The binder covers a largely helical face of the ribonuclease VapC from Pseudomonadota. Exposed hydrophobic side chains lie across this surface, bordered by loops and by both acidic and basic residues. The binder is a nanobody of 116 residues, numbered sequentially along its chain rather than by an antibody scheme.

Target sequence: MYLIDTNIIIYHLANMPQAVYFLDNHRNQLAISTITVAEVLSFPMNDETLATMHRFLEDNFTWLDVSRDIVLKTAEIRRQKKTKTPDALIAATALQHGLILVSRNEKDFKHLPLKLINPMGN

Starting nanobody: QVQLQESGGGLVQAGGSLRLSCVASGRTLEYSITVWFRQAPGKERKFVAAIIGDEAYYAESVKGRFTISRDNAKNTVHLQMNSLKPEDTAVYYCHSVELLSRDEYWGKGTQVTVSS

Co-folded model of the target and the binder:
């Protein structure tokens, strides 16, 4: 199962082929943090677009809540290296669930003992 | 009918700044994801920056130097480019995807040339 970072969702929304292809090829193996849900659904949208976006996230991803263990791991990650809280939360989620993290942001995660895929390349 | 028009390109010395604008007509950019891409001669089109809502996303090569923003009143997305380098030389394209319809639109591009 793959944990999809917010930036990959953004690239998918932008119809970027690498993100679209990756998500299509791994259908039913996709997870997101509820922090990513909060970020995506906070965009300014009319009610119809918001409902469509909410359904997209519900239908295509397993949602993973932020547990106490994830919060504690997030704090540990941030003490080791300056990292924004949302990024550290996503990394902690991947570590706690043993998931492959899918993200374009390789630099912030290279020091962690997690598997990373960047479908966008560099 | 939606149209995107870029402006603000030109010739600038290394270390200089430019501000690109992408003006939309026919639909608001507020409910769209807007992306700047760039393409150097003979190279593939590459992602530069994206904006959706108040959130901005950047290619690693431009983080800290470029800032993307949206002015909803003018239906315009800007790319402020500071500390320009010769490798930033490219045609810059504005791209927009409407979140509801998934319709996508491309501008014609604006040339940015950074001399050493």
């Amino acid at each position: 199962m793959y944990l999809i970072d917010t930036n990959i969702i953004i690239y998918h929304l932008a119809n970027m082929p690498q993100a679209v292809y990756f998500l299509d090829n791994h259908r039913n193996q996709l997870a997101i943090s509820t922090i990513t849900v909060a970020e995506v659904l906070s965009f300014p949208m009319n009610d119809e677009t918001l409902a469509t976006m909410h359904r997209f996230l519900e239908d295509n991803f397993t949602w993973l809540d932020v547990s106490r263990d994830i919060v504690l791991k997030t704090a540990e990650i941030r003490r080791q290296k300056k990292t924004k809280t949302p990024d550290a939360l996503i990394a902690a989620t991947a570590l706690q669930h043993g998931l492959i993290l899918v993200s374009r942001n390789e630099k912030d995660f290279k020091h962690l003992p997690l598997k990373l895929i960047n479908p966008m390349g560099n | 009918q939606v149209q995107l028009q870029e402006s603000g390109g030109g010739l600038v010395q290394a270390g200089g700044s430019l501000r690109l604008s992408c003006v939309a007509s026919g639909r608001t950019l507020e409910y769209s994801i807007t992306v700047w891409f760039r393409q150097a001669p003979g190279k593939e089109r590459k992602f530069v920056a994206a904006i959706i809502g108040d959130e901005a996303y950047y290619a690693e090569s431009v983080k800290g130097r470029f800032t993307i923003s949206r002015d909803n009143a003018k239906n315009t997305v800007h790319l402020q480019m500071n500390s320009l380098k010769p490798e930033d030389t490219a045609v810059y394209y504005c791209h927009s995807v409407e979140l509801l319809s998934r319709d996508e639109y491309w501008g014609k591009g604006t040339q940015v040339t950074v001399s050493s």

All structures and binding effects described here are computed, not measured in a laboratory. Every edit is to the binder, and each design is made from the best design so far, initially the starting nanobody.

The first design combines I33L in CDR1 with Y58S in CDR2. Ile33 rests on the target's Ile10 and Ala14, while Tyr58 has no steady partner. Compared with the start, the pair produces much looser predicted binding. No reliable bound arrangement emerges. Leucine's different branching may fit the helix poorly, but the serine could equally be responsible.

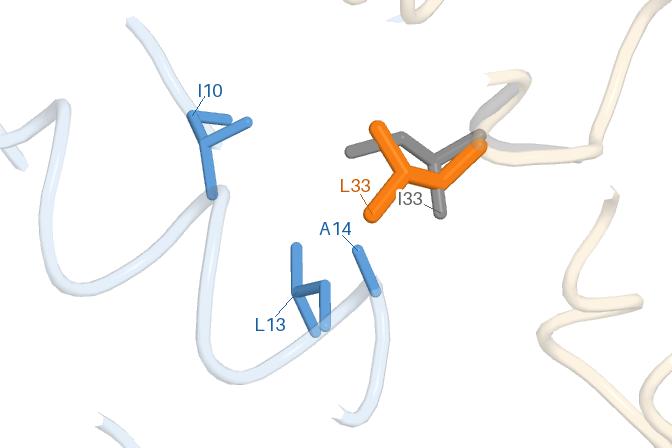
I33L, overlaid on the earlier pose beside target Ile10, Leu13 and Ala14, with the old side chain gray, the new one orange and target residues blue. Throughout, dashed lines are the polar contacts of just the one model drawn; only those that persist from model to model count as bonds in the text.

E55D, Y57K and Y58K all fall in CDR2, where Glu55 lies against the target's Phe43, Tyr57 meets its Ile10 and Tyr58 makes no lasting contact. For these edits, predicted binding is lower. The binder's placement is uncertain, though a lysine would plausibly be a poor partner for hydrophobic Ile10.

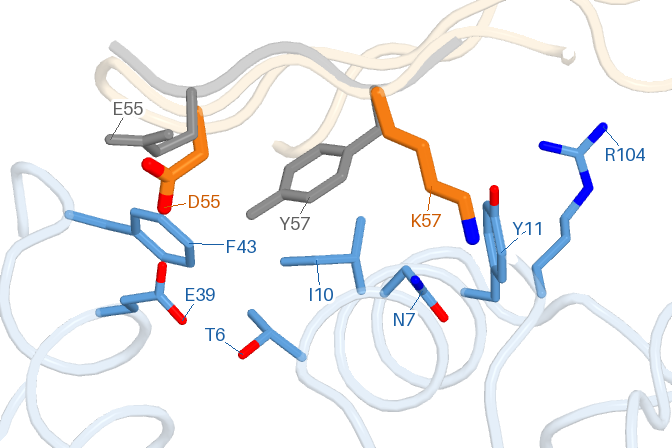
Y57K and E55D, overlaid on the earlier pose near target Ile10, Tyr11, Glu39 and Phe43.

E55Q neutralizes the glutamate beside the target's Phe43, and L100Y replaces a CDR3 leucine touching its Glu48 and Thr49. For this variant, the modelled interface binds worse. With no dependable pose, the loss cannot be traced to either edit.

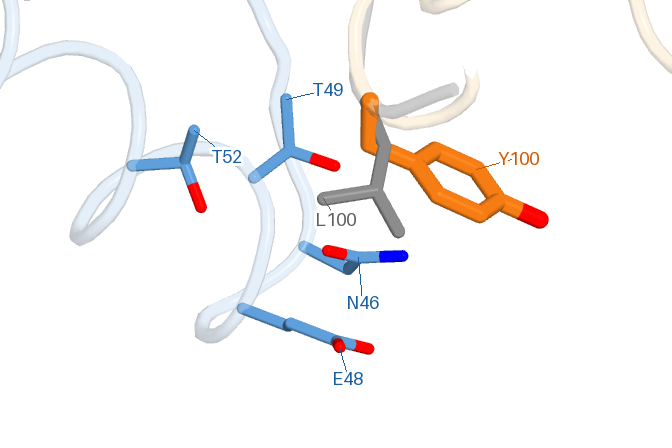
L100Y, overlaid on the earlier pose near target Glu48, Thr49 and Thr52.

Y31W enlarges a CDR1 ring lying on the target's Pro44 and Met45, while V97T adds a hydroxyl where CDR3 meets its Ala14 and Asn15. Together they produce much looser predicted binding than the start. The complex is poorly defined, so crowding and misplaced polarity are only possibilities.

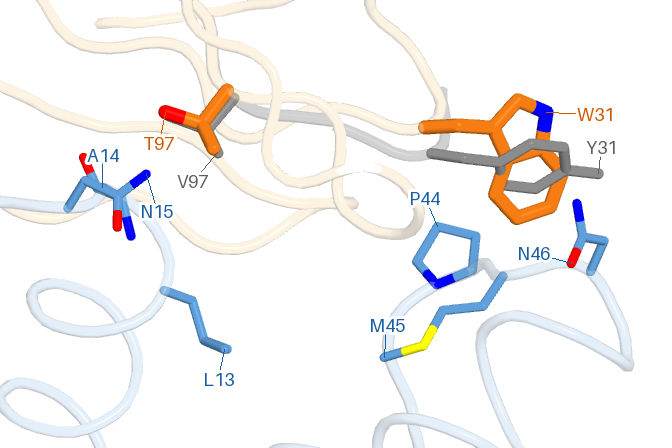
Y31W and V97T, with target Ala14, Asn15, Pro44 and Met45.

The next design carries Y57W, R102F and E104H. Tyr57 touches the target's Ile10, and Glu104 grazes its Asn15. Arg102 leans on target Leu13 and hydrogen-bonds to Asn15 and the backbone of His12 and Leu13. Predicted binding is much lower, and the model finds no convincing placement. Phenylalanine cannot supply arginine's hydrogen bonds, which may contribute.

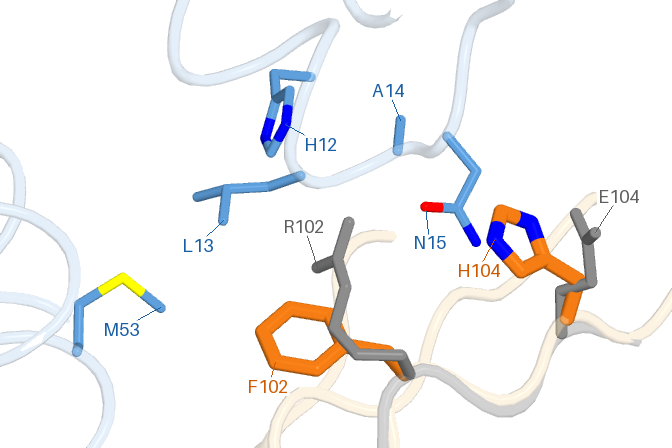
R102F and E104H, overlaid on the earlier pose near target His12, Leu13 and Asn15.

I52F and E55R alter CDR2 residues that both touch the target's Phe43, while E98L replaces a CDR3 residue without a steady partner. The modelled interface binds better, making this the best design so far. Phe52 spreads over target Ile10, Val40, Phe43 and Met45. Arg55 lies along Glu39 and hydrogen-bonds to its backbone and to Ser42, while Leu98 stays uninvolved. Broader hydrophobic cover and a positive charge near an acid probably outweigh the lost links from Tyr31 to target Pro44 and from Arg102 to target His12.

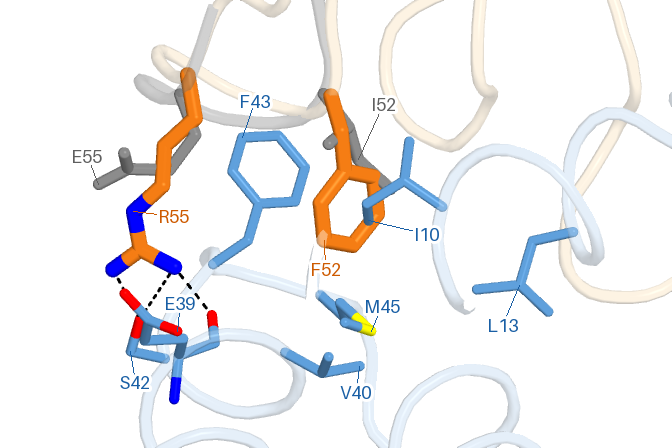
I52F and E55R, with target Ile10, Glu39, Val40, Ser42, Phe43 and Met45.

Y31K, L99F and E104K follow. At this stage Tyr31 touches the target's Met45 and Asn46, Leu99 meets its Leu13, Thr49 and Met53, and Glu104 hydrogen-bonds to its Asn15. Against the best design so far, the edits produce much looser predicted binding. No trustworthy pose shows whether the new charges or the bulkier ring are responsible.

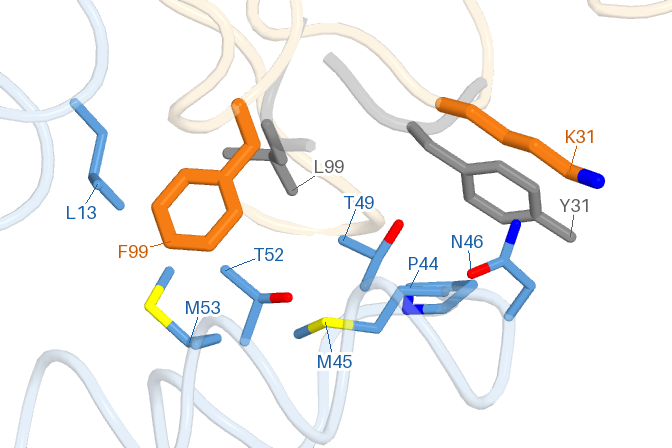
L99F and Y31K, with target Leu13, Met45, Asn46, Thr49 and Met53.

L99P, L100F and D103V rework CDR3. Leu99 sits on the target's Leu13, Thr49 and Met53, Leu100 on its Glu48 and Thr52, and Asp103 has no regular partner. Predicted binding is higher, and all three edits are kept. Pro99 retains only Thr49, and Val103 makes no steady contact, but Phe100 now covers target Leu13, Thr52, Met53 and Phe56. Proline may shape the loop so that the ring reaches this hydrophobic patch. Elsewhere, Arg55 gains a salt bridge to target Glu39, and Ser101 a backbone hydrogen bond to target Asn15.

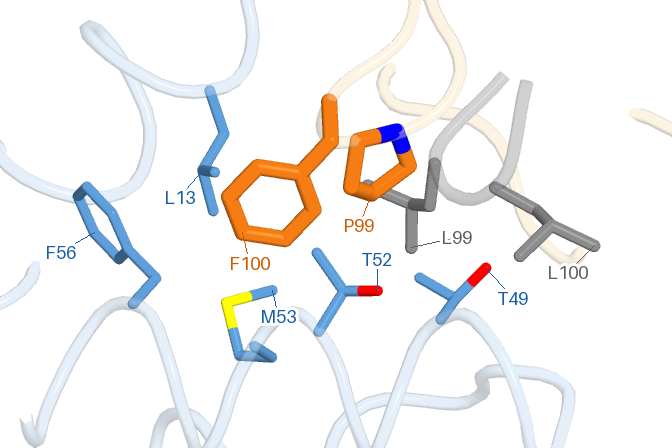
L100F and L99P near target Leu13, Thr49, Thr52, Met53 and Phe56, with the old binder overlaid on the new pose.

T34V changes a CDR1 residue with no steady target contact, and E104Q neutralizes the glutamate hydrogen-bonded to the target's Asn15. The modelled interface binds better, so both carry forward. Neither new residue holds the target steadily. Tyr31 recovers a contact with target Met45, while Ser101 loses its bond to Asn15. These shifts do not clearly explain the gain.

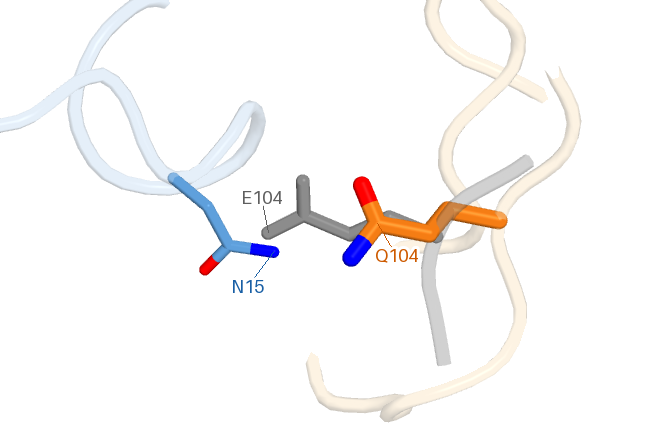
E104Q, with target Asn15.

V35F, R55L and V97R come next. Val35 in CDR1 only brushes the target's Ala14, Val97 rests on it, and Arg55 touches target Phe43 and pairs with Glu39. The edits produce much looser predicted binding. Yet Phe35 reaches target Tyr11, Ala14 and Met16, and Arg97 hydrogen-bonds to the Ala14 backbone. Leu55 keeps its neighbors but cannot form the salt bridge. In the framework, Lys63 gains a bridge to target Asp108, but Glu60 loses one to Lys107 and Phe47 leaves Met16. The added bulk may displace established contacts.

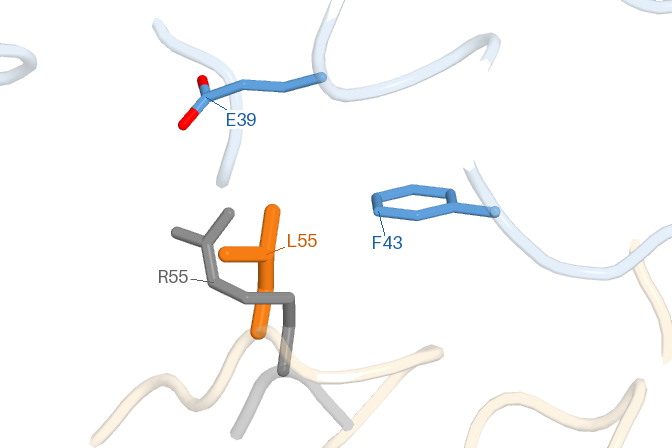
R55L, with target Glu39 and Phe43.

F52G and F100N remove two rings, one on the target's Ile10 and Phe43, the other on its Leu13, Thr52, Met53 and Phe56. Predicted binding is much lower, with no well-defined complex. Neither glycine nor a small amide offers comparable hydrophobic surface, the likely cause.

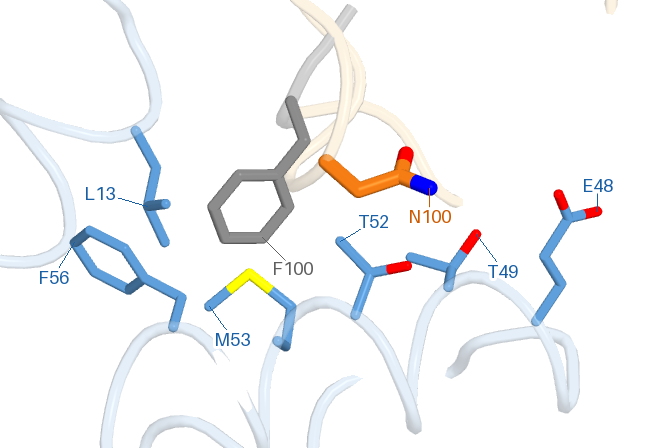
F100N, with target Leu13, Thr52, Met53 and Phe56.

Y57F, Y58E and F100Y are combined. Tyr57 meets the target's Asn7, Ile10 and Tyr11, Tyr58 skims its Tyr11, and Phe100 occupies the patch around its Met53. The modelled interface binds much worse. Phe57 loses Tyr11, Glu58 has no steady partner, and Tyr100 keeps the same neighbors as phenylalanine. Burying its hydroxyl may be costly, though the contacts do not establish this.

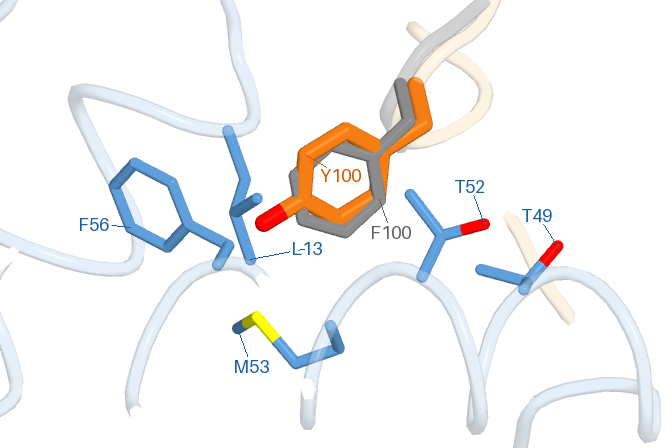
F100Y, with target Leu13, Thr52, Met53 and Phe56.

V97T is now made alone, at the valine resting on the target's Ala14. It produces looser predicted binding than the best design so far. Thr97 keeps that contact, and Pro99 picks up target Thr49. Since threonine and valine are similar in shape, the likely cost is a hydroxyl that gives up water to face a methyl group.

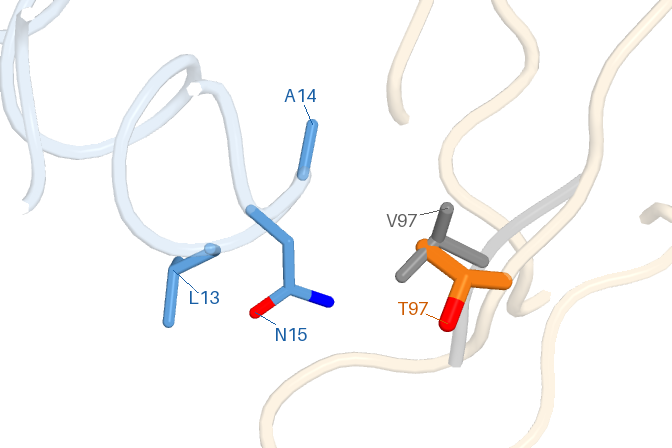
V97T, with target Leu13, Ala14 and Asn15.

The next edits are Y31F, V35D and R55E. Tyr31 lies on the target's Pro44 and Met45, Val35 grazes its Ala14, and Arg55 touches its Phe43 and pairs with Glu39. Predicted binding is much lower. Phe31 retains only Pro44, Asp35 brushes target Met16, and Glu55 is left with glancing contacts to target Asn7 and Asn105. Repulsion from Glu39 and an acid near hydrophobic surface may both contribute.

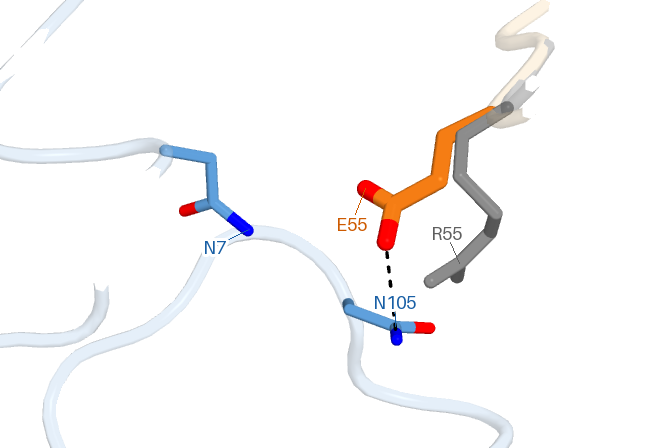
R55E near target Asn7 and Asn105, with the old binder overlaid on the new pose.

F52L, Y57Q and S101N replace residues that touch, respectively, the target's Ile10 and Phe43, its Asn7, Ile10 and Tyr11, and, faintly, its Asn15. The modelled interface binds worse. Leu52 and Gln57 both lose Ile10, and Asn101 finds no lasting partner. Uncovering that isoleucine is a plausible cost.

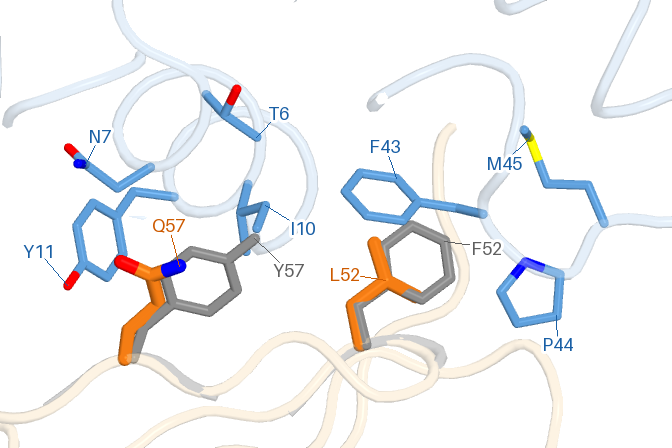
Y57Q and F52L, with target Asn7, Ile10, Tyr11 and Phe43.

Y31D, V35Y and R55K change the ring on the target's Pro44 and Met45, the valine near its Ala14 and the arginine paired with its Glu39. They produce much looser predicted binding, and the pose is unresolved. Lysine preserves the charge, but the accompanying edits prevent a separate verdict on it.

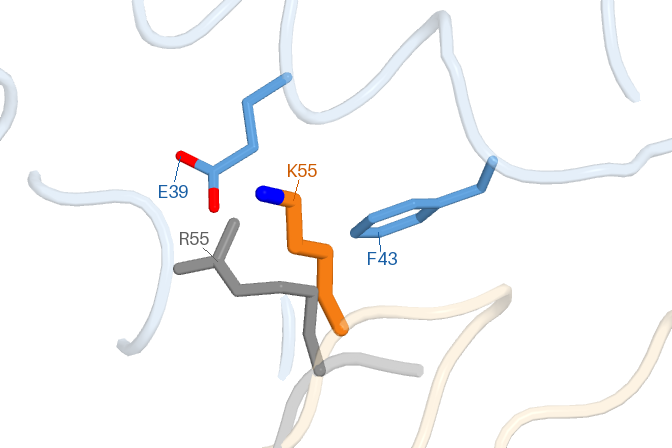
R55K, with target Glu39 and Phe43.

Y57P alone replaces the tyrosine against the target's Asn7, Ile10 and Tyr11. Predicted binding is higher, and this becomes the best design so far. Pro57 keeps Asn7 and Tyr11. Meanwhile Arg55 stops lying along Glu39, settles against target Thr6 and Ile10, and gains a salt bridge to Asp87. The compact, rigid proline probably makes room for the arginine or steadies the loop that presents it.

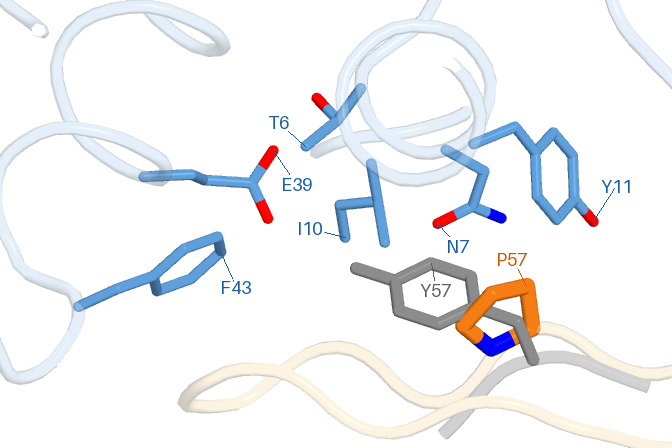
Y57P, with target Thr6, Asn7, Ile10, Tyr11 and Glu39.

Y58E alone replaces a tyrosine that now just skims the target's Arg104. The modelled interface binds about the same, and the edit is not kept. Glu58 has no steady partner. This tolerance suggests that the earlier loss with Y57F, Y58E and F100Y came mainly from the other two edits, although the background differs.

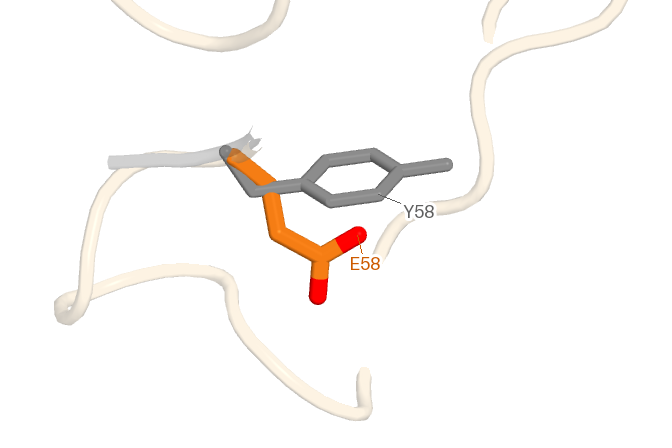
Y58E, with no target residue close enough to be drawn.

The best design overall carries T34V, I52F, E55R, Y57P, E98L, L99P, L100F, D103V and E104Q. It is predicted to bind far better than the start, with a confidently modelled interface.

Final nanobody: QVQLQESGGGLVQAGGSLRLSCVASGRTLEYSIVVWFRQAPGKERKFVAAIFGDRAPYAESVKGRFTISRDNAKNTVHLQMNSLKPEDTAVYYCHSVLPFSRVQYWGKGTQVTVSS

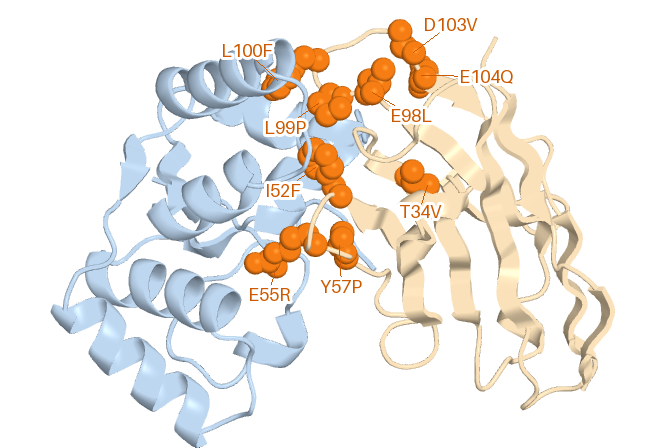
The final complex, with the target pale blue, the binder pale orange and side chains that differ from the start as orange spheres.

For this target, the predictions favor hydrophobic rings at binder positions 52 and 100: one phenylalanine over target Ile10 and Phe43, another over Leu13, Thr52, Met53 and Phe56. They also favor Arg55, which bridges target Glu39 and Asp87 and hydrogen-bonds to Asn7, with a compact proline nearby at 57. Nonpolar Ile33 and Val97 cover target Ala14, and Tyr31 covers its Pro44 and Met45. The framework completes the interface, with Phe47 on target Tyr11, Met16 and Arg104, and with Glu60 and Lys63 paired to target Lys107 and Asp108.

The clearest thing to avoid is a polar group at binder position 97. The predictions also disfavor smaller side chains at 52, polar ones at 100, replacing Arg55 or Tyr31, and bulk or charge at 35, although these lessons come from combined edits and are less certain.